Student: This nanobody covers a mostly helical surface, with a few loop residues, on a NIPSNAP domain-containing protein from Sulfobacillus thermosulfidooxidans.

The target sequence is MAYIWVRSAVMRPERVLDAMTWAKQVTAYVNTLSEHQMSALYPFTGNQRQILWTCRHESLESLEQWIVRVRDDAGYIRMVETAQPGTFIMEMDDNILRILD

The starting binder is QVQLQESGGGLVQTGGSLRLSCKASGRTSNIVRMAWSRQAPGKQREFVASISIESLRSYYSGSVKGRFTVSRDNAKETVYLQMNDLKPEDSAVYYCAAFNFVERGGLDVLLTYWGRGTQVTVSS

Predicted complex (target, then binder):
Amino acid sequence: MAYIWVRSAVMRPERVLDAMTWAKQVTAYVNTLSEHQMSALYPFTGNQRQILWTCRHESLESLEQWIVRVRDDAGYIRMVETAQPGTFIMEMDDNILRILD
Amino acid sequence: QVQLQESGGGLVQTGGSLRLSCKASGRTSNIVRMAWSRQAPGKQREFVASISIESLRSYYSGSVKGRFTVSRDNAKETVYLQMNDLKPEDSAVYYCAAFNFVERGGLDVLLTYWGRGTQVTVSS
């Protein structure tokens, strides 16, 4: 049974390039912390002021372990602190979805 | 500024071994993690292995776990990738990356540096 972690972030319209640059950097960094690889996505249609991240996991246990590993990483914490929520990201939302099949 | 220089690539037979080196030079004191990635023709660049500079904790992709070992020599600011039991699917250009924090305007900014890569070719 497989799951997808999805994070969406709304970018400030005046800081889109900064937000996308940071999103690529944080993704490259996080992808060095485990074998689980997240993707940063920019909507081809719909709300084009969003960035999405997705990461597939084979179980909720794997997903939880990955979340904790990333959240507790000193480099990740430092990157999040430098981004600060009000500077180029207006809101952020996380979902865990179960893959039907 | 950080410069990365990879070396040690080459042609090797299936089952063989190679050791890649990545030497970091320049302003290296705020590098927090170094990593190896690889890219085969027509494929996306993929993560291979990484090491934390301070803790030496390492992580591996599933495809190389148990066969590859990343390590660091602090005295020479060099990270190594020991590749054992090589397979044709390991053939790729191997890139070194460094994740370096620099201070700008009172905030830490992550800068990512990449080397030019070194070719590894595994023959059957």

What lies on that surface?

Tutor: Numbering sequentially along each chain, without an antibody scheme, the target offers Ala28, Tyr29, Thr32, Leu33 and Met79 for nonpolar contact, along with the positively charged Arg69 and Arg78. All mutations are in the binder, and each design is compared with the best so far, the working design. Structures and binding outcomes alike are computer predictions, not measurements.

Student: With arginine in place of Tyr59 and alanine in place of Asp108, how does binding compare?

Tutor: It is predicted to be far worse, with no reliable pose. In CDR2, Tyr59 rests against target Leu33 and Arg69; in CDR3, Asp108 forms a salt bridge with target Arg78. Plausibly arginine repels Arg69, while alanine cannot keep the bridge.

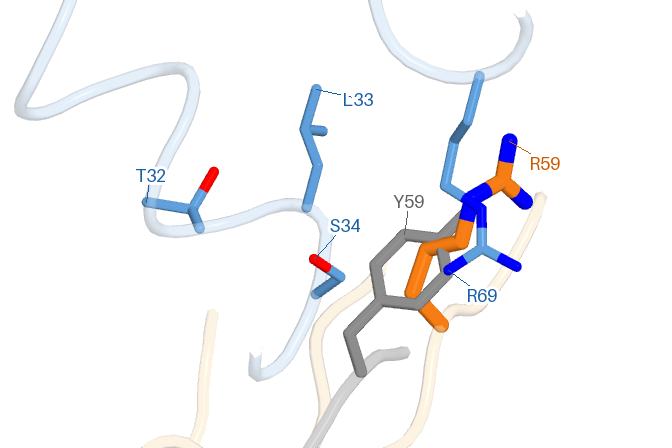
Arginine (orange) in place of Tyr59 (gray), with target Thr32, Leu33, Ser34 and Arg69 (blue). Here and below, any dashes link polar atoms that lie close in one sampled model; the text follows the consensus of the predictions, so the two can differ.

Student: Do glycine in place of Arg33, tyrosine in place of Ser50 and tyrosine in place of Phe101 help or hurt?

Tutor: They hurt predicted binding badly, leaving the pose uncertain. Arg33 in CDR1 touches target Tyr29 and Leu33, Ser50 hydrogen-bonds to the backbone of target Thr32, and Phe101 covers target Gly75, Arg78 and Met79. Any of these could be disrupted.

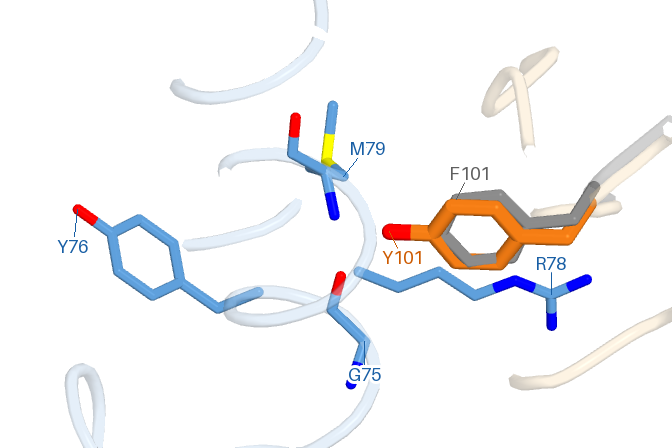
Tyrosine in place of Phe101, overlaid on the earlier pose, with target Gly75, Tyr76, Arg78 and Met79.

Student: Would binding stay the same with threonine in place of Ser50, valine in place of Tyr59 and histidine in place of Phe101?

Tutor: No, it is expected to fall sharply, and no dependable pose emerges. Valine has less reach than tyrosine, histidine is a more polar neighbor for target Met79, and threonine might crowd target Thr32.

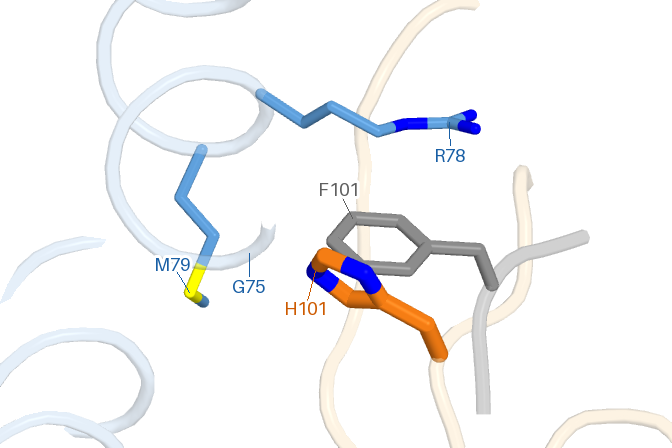
Histidine in place of Phe101, with target Gly75, Arg78 and Met79.

Student: Is threonine in place of Leu107, with glutamate in place of Asp108, better, worse or a tie?

Tutor: Better, by prediction, so this becomes the working design. Leu107 only grazes target Thr82, whereas threonine hydrogen-bonds to its backbone. Glutamate keeps the salt bridge to target Arg78 and the contacts with Thr82. The new bond or the longer acid could be responsible.

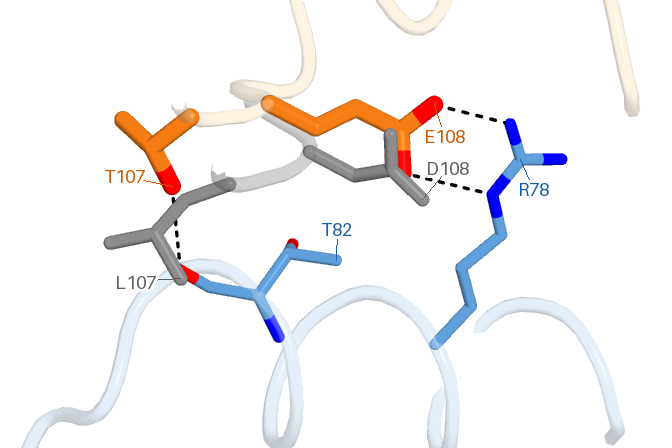
Glutamate in place of Asp108 and threonine in place of Leu107, with target Arg78 and Thr82.

Student: What do lysine in place of Arg57, alanine in place of Ser58 and leucine in place of Thr107 do to the interaction?

Tutor: They loosen it in the model. Positions 57 and 58 in CDR2 have no consistent target contact before or after. Leucine gives up the hydrogen bond to target Thr82, the likeliest cause.

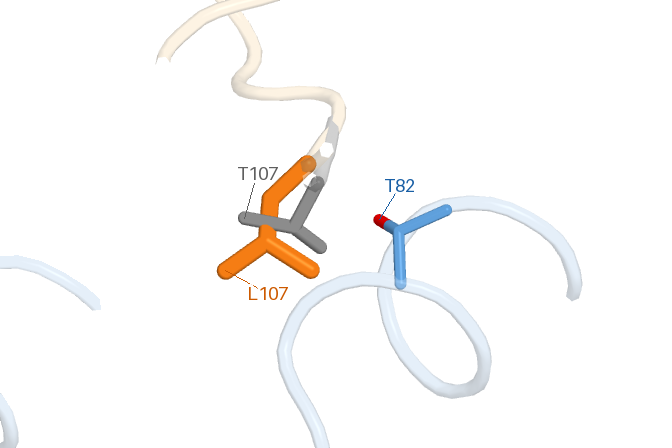
Leucine in place of Thr107, with target Thr82.

Student: What happens with histidine in place of Asn30 and aspartate in place of Tyr59?

Tutor: Predicted binding gets much weaker, and the binder sits differently. Position 30 in CDR1 loses its faint contact with target Arg78. Aspartate leaves target Leu33 and Arg69 and merely brushes Ala74, so losing the tyrosine's packing may matter here.

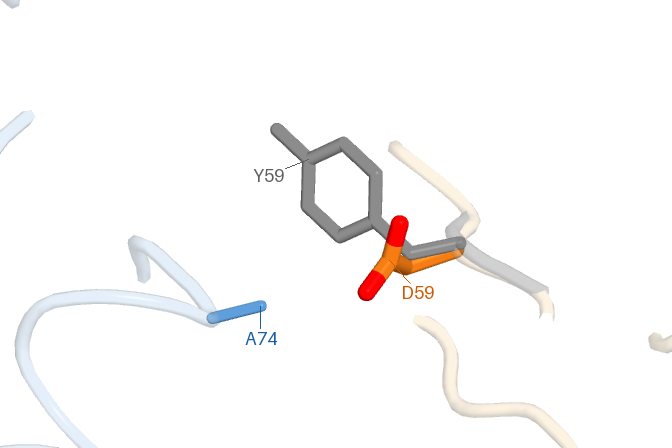
Aspartate in place of Tyr59, with the old binder overlaid on the new pose and target Ala74 shown.

Student: How does the binder compare with glutamine in place of Asn30, glutamate in place of Tyr59 and alanine in place of Phe101?

Tutor: It is predicted to bind far worse, without a trustworthy pose. Alanine removes the ring lying against target Arg78 and Met79. That is a plausible cause, though the other mutations are not tested apart from it here.

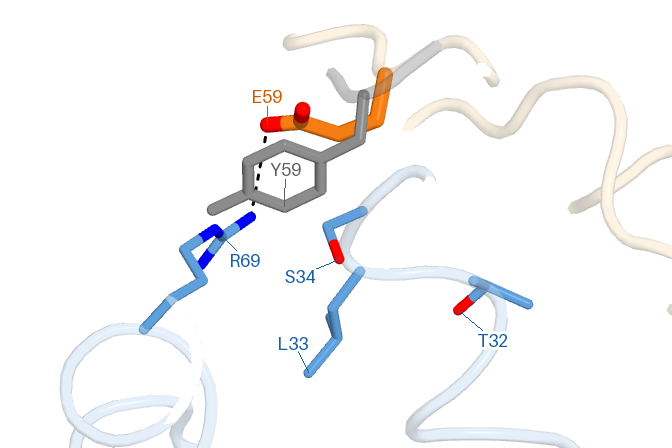
Glutamate in place of Tyr59, with target Thr32, Leu33, Ser34 and Arg69.

Student: Do isoleucine in place of Phe99 and asparagine in place of Glu108 help or hurt?

Tutor: They hurt greatly in the prediction, and the pose is unresolved. Phe99 in CDR3 spans target Ala28, Tyr29 and Thr32, which a smaller, branched side chain may cover poorly. Asparagine lacks the charge to pair with target Arg78.

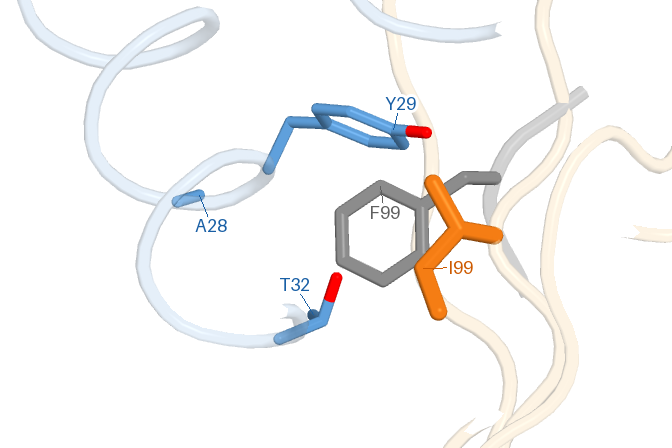
Isoleucine in place of Phe99, with target Ala28, Tyr29 and Thr32.

Student: Would binding be unchanged with aspartate in place of Ser52, glutamate in place of Tyr59 and glutamate in place of Thr112?

Tutor: No, it is predicted to increase, and all three enter the working design. Glu59 keeps contact with target Leu33 and adds a salt bridge to Arg69, while binder Arg33 gains hydrogen bonds to target Thr32. These gains seem to outweigh like charges meeting: binder Asp52 near target Asp73, and binder Arg33 near target Arg69. Glu112 just skims target Ala28. Glutamate at 59 is thus workable, casting more suspicion on the earlier alanine at 101.

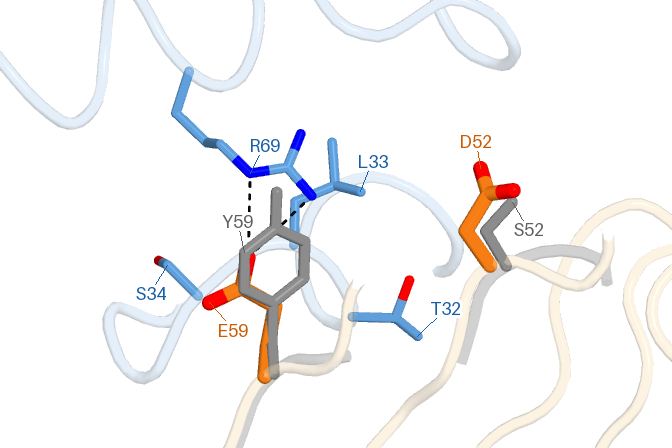
Glutamate in place of Tyr59 and aspartate in place of Ser52, with target Thr32, Leu33, Ser34 and Arg69.

Student: Better, worse or a tie: glycine in place of Asn30, alanine in place of Asn100 and proline in place of Glu103?

Tutor: Better in the model, and these are carried forward too. Asn30 only grazes target Arg78, and none of the new residues makes a lasting target contact. The contacts don't explain the gain; the shapes of CDR1 and CDR3 might.

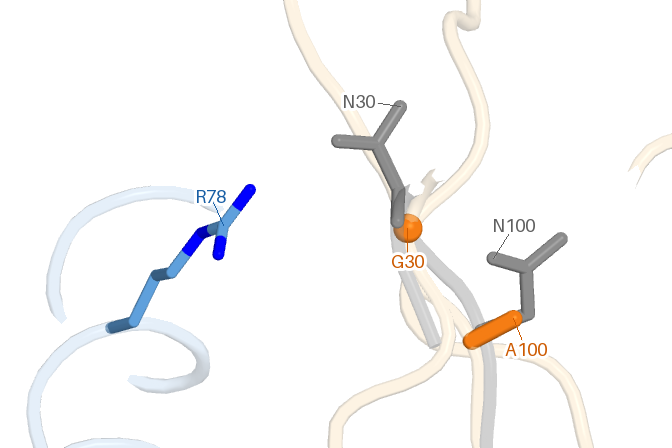
Glycine in place of Asn30 and alanine in place of Asn100, with target Arg78.

Student: What do tryptophan in place of Phe101, aspartate in place of Glu108 and phenylalanine in place of Leu111 do to the interaction?

Tutor: They loosen it greatly, by prediction. Tryptophan still meets target Arg78 and Met79. Aspartate keeps the salt bridge but stops packing against target Thr82, and position 111 loses a slight contact with target Gln25. Such small differences hardly explain the drop.

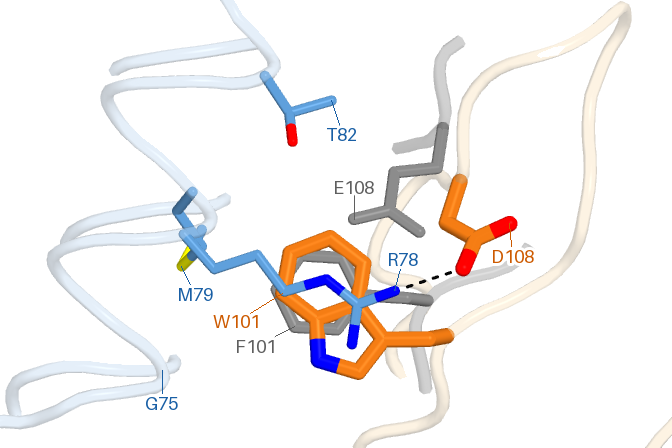
Tryptophan in place of Phe101 and aspartate in place of Glu108, with target Gly75, Arg78, Met79 and Thr82.

Student: What happens with alanine in place of Arg33, methionine in place of Glu59 and arginine in place of Leu110?

Tutor: Modelled binding gets much weaker, and the pose shifts. Methionine cannot form the salt bridge with target Arg69, and position 110 in CDR3 loses target Met79. Binder positions 33, 47 and 50 all let go of target Thr32, suggesting that their shared grip helps position the binder.

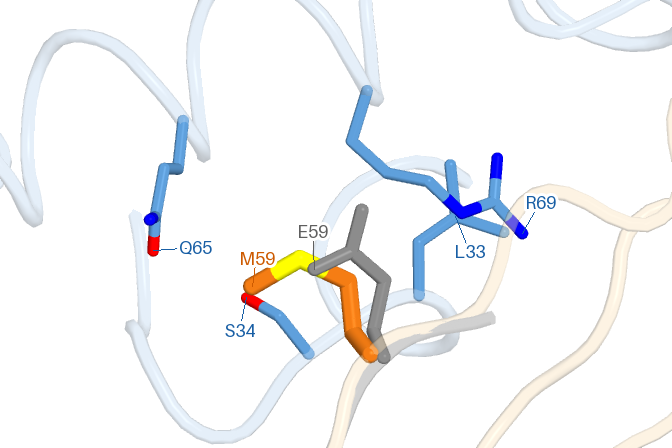
Methionine in place of Glu59, with the old binder overlaid on the new pose and target Leu33, Ser34, Gln65 and Arg69 shown.

Student: How does it compare with asparagine in place of Phe99, proline in place of Thr107 and tyrosine in place of Leu110?

Tutor: Predicted binding is far worse. Asparagine keeps target Thr32 but loses Ala28 and Tyr29, probably being too small and polar. Binder Arg33 also loses target Tyr29 and its bond to the Thr32 backbone. Tyrosine keeps leucine's partners, and proline, like threonine in the current working design, only brushes target Thr82.

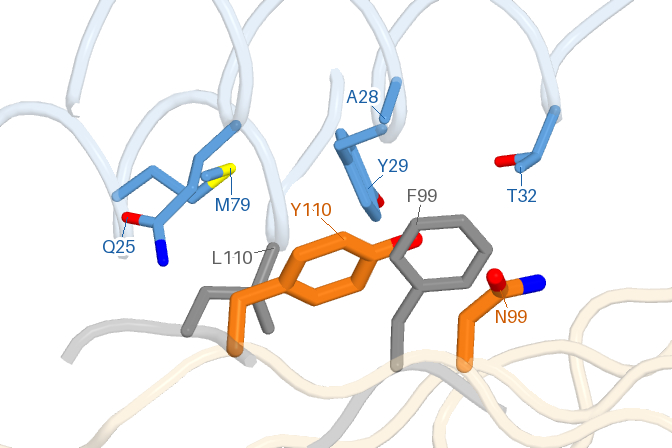
Tyrosine in place of Leu110 and asparagine in place of Phe99, with target Gln25, Ala28, Tyr29, Thr32 and Met79.

Student: Do isoleucine in place of Arg57, leucine in place of Phe99 and aspartate in place of Leu111 help or hurt?

Tutor: They hurt predicted binding. Leucine holds target Tyr29 and Thr32 but misses Ala28, again hinting that the ring's breadth matters. Arg57 now lies against target Arg69 despite their like charges, and isoleucine drops that contact. A new hydrogen bond from Asp111 to target Gln25 evidently doesn't compensate.

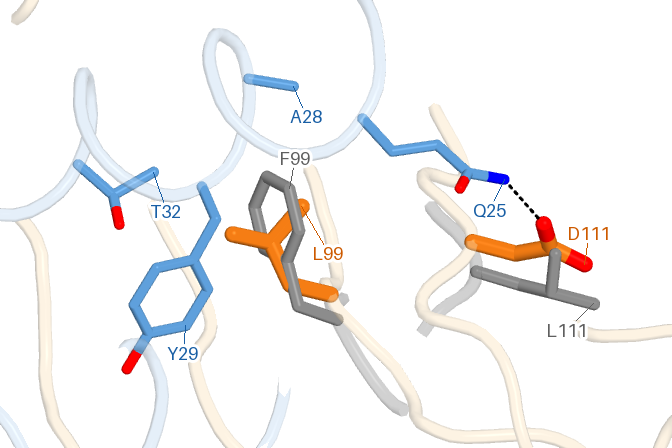
Leucine in place of Phe99 and aspartate in place of Leu111, with target Gln25, Ala28, Tyr29 and Thr32.

Student: Would binding hold steady with asparagine in place of Gly30, tyrosine in place of Glu59 and aspartate in place of Glu108?

Tutor: No, it is expected to drop steeply. Tyrosine touches target Leu33 and Arg69 but forms no salt bridge, and binder Arg33 loses its bond to the backbone of target Thr32. Aspartate still pairs with target Arg78, while Asn30 makes no regular contact.

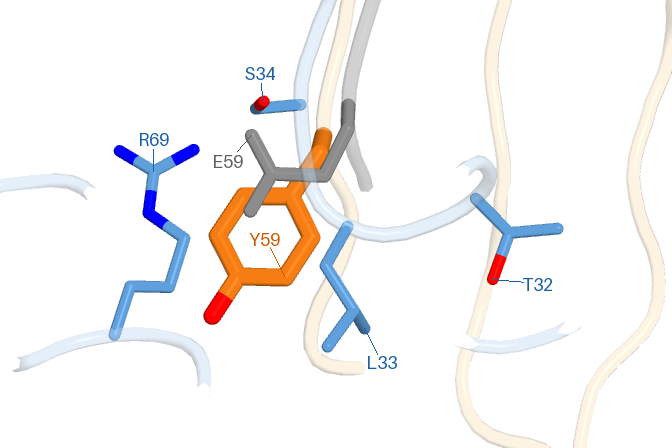
Tyrosine in place of Glu59, with target Thr32, Leu33, Ser34 and Arg69.

Student: Better, worse or a tie: tyrosine in place of Glu59, leucine in place of Thr107 and aspartate in place of Glu108?

Tutor: Far worse, by prediction. The bridge to target Arg69 and the Arg33 hydrogen bond vanish again, while position 107 changes little. Gly30 stays this time, which points toward the shared mutations at 59 and 108 without separating them.

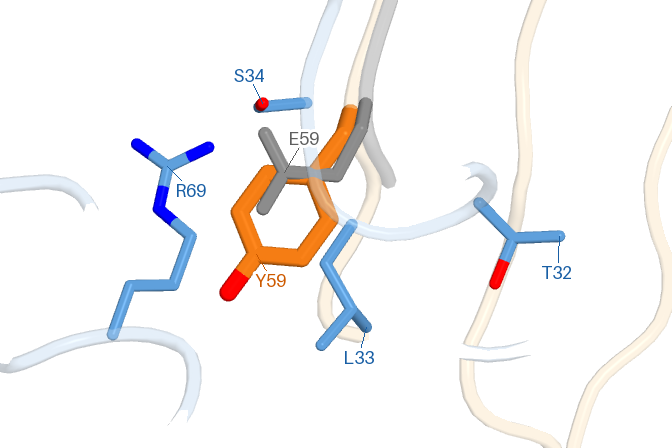
Tyrosine in place of Glu59, with target Thr32, Leu33, Ser34 and Arg69.

Student: What do aspartate in place of Glu59 and glycine in place of Glu108 do to the interaction?

Tutor: They loosen it in the model. Aspartate keeps target Leu33 and the bridge to Arg69, though it loses Ser34. Glycine forfeits the bridge to target Arg78 and scarcely reaches Thr82, which may be the greater cost.

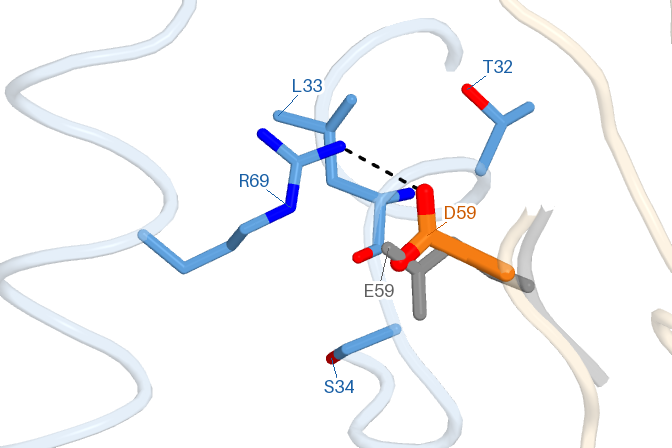
Aspartate in place of Glu59, with target Thr32, Leu33, Ser34 and Arg69.

Student: What happens with aspartate in place of Glu108 and glutamate in place of Leu110?

Tutor: Predicted binding weakens. Aspartate keeps the bridge to target Arg78, trading packing against Thr82 for a backbone hydrogen bond. Glu110 retains target Met79 but loses Tyr29, and a charge probably suits that nonpolar spot poorly.

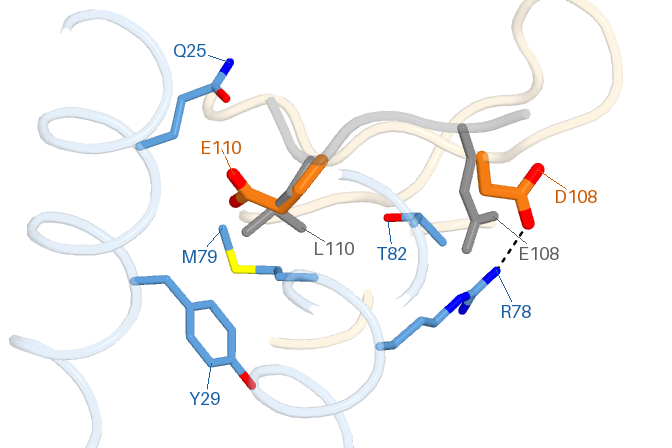
Glutamate in place of Leu110 and aspartate in place of Glu108, with target Gln25, Tyr29, Arg78, Met79 and Thr82.

Student: Which design is best overall?

Tutor: The working design with Gly30, Asp52, Glu59, Ala100, Pro103, Thr107, Glu108 and Glu112. It is predicted to bind far better than the start, with a confidently modelled interface.

Its sequence is QVQLQESGGGLVQTGGSLRLSCKASGRTSGIVRMAWSRQAPGKQREFVASIDIESLRSEYSGSVKGRFTVSRDNAKETVYLQMNDLKPEDSAVYYCAAFAFVPRGGTEVLLEYWGRGTQVTVSS

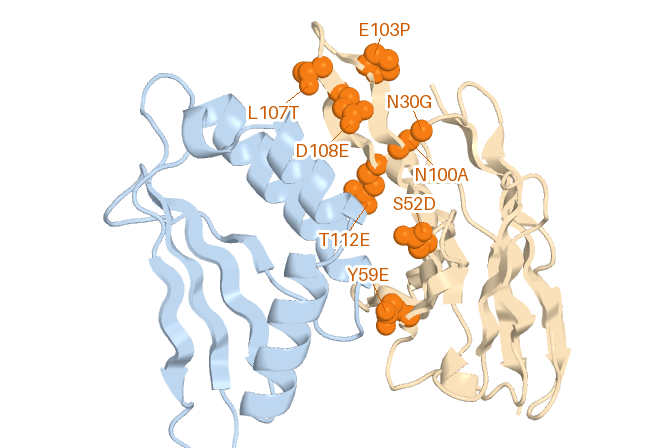
The final complex, with the target pale blue, the binder pale orange and side chains that differ from the start as orange spheres.

Student: So what does this target want from a binder?

Tutor: The predictions favor nonpolar packing flanked by acids, though mutations always come in groups, so individual roles are inferred. Binder Phe99 covers target Ala28, Tyr29 and Thr32, Phe101 meets Arg78 and Met79, and Leu110 joins Tyr29 and Met79. Binder Glu59 and Glu108 pair with target Arg69 and Arg78, respectively, and are long enough to pack as well.

Around target Thr32, the predictions favor keeping binder Arg33 and the small Ser50, both hydrogen-bonded to its backbone, with framework Phe47 alongside. Framework Gly62 and Lys65 hold target Glu35. They disfavor replacing the phenylalanines at 99 and 101, putting a charge at 110, or shortening or neutralizing the glutamates at 59 and 108.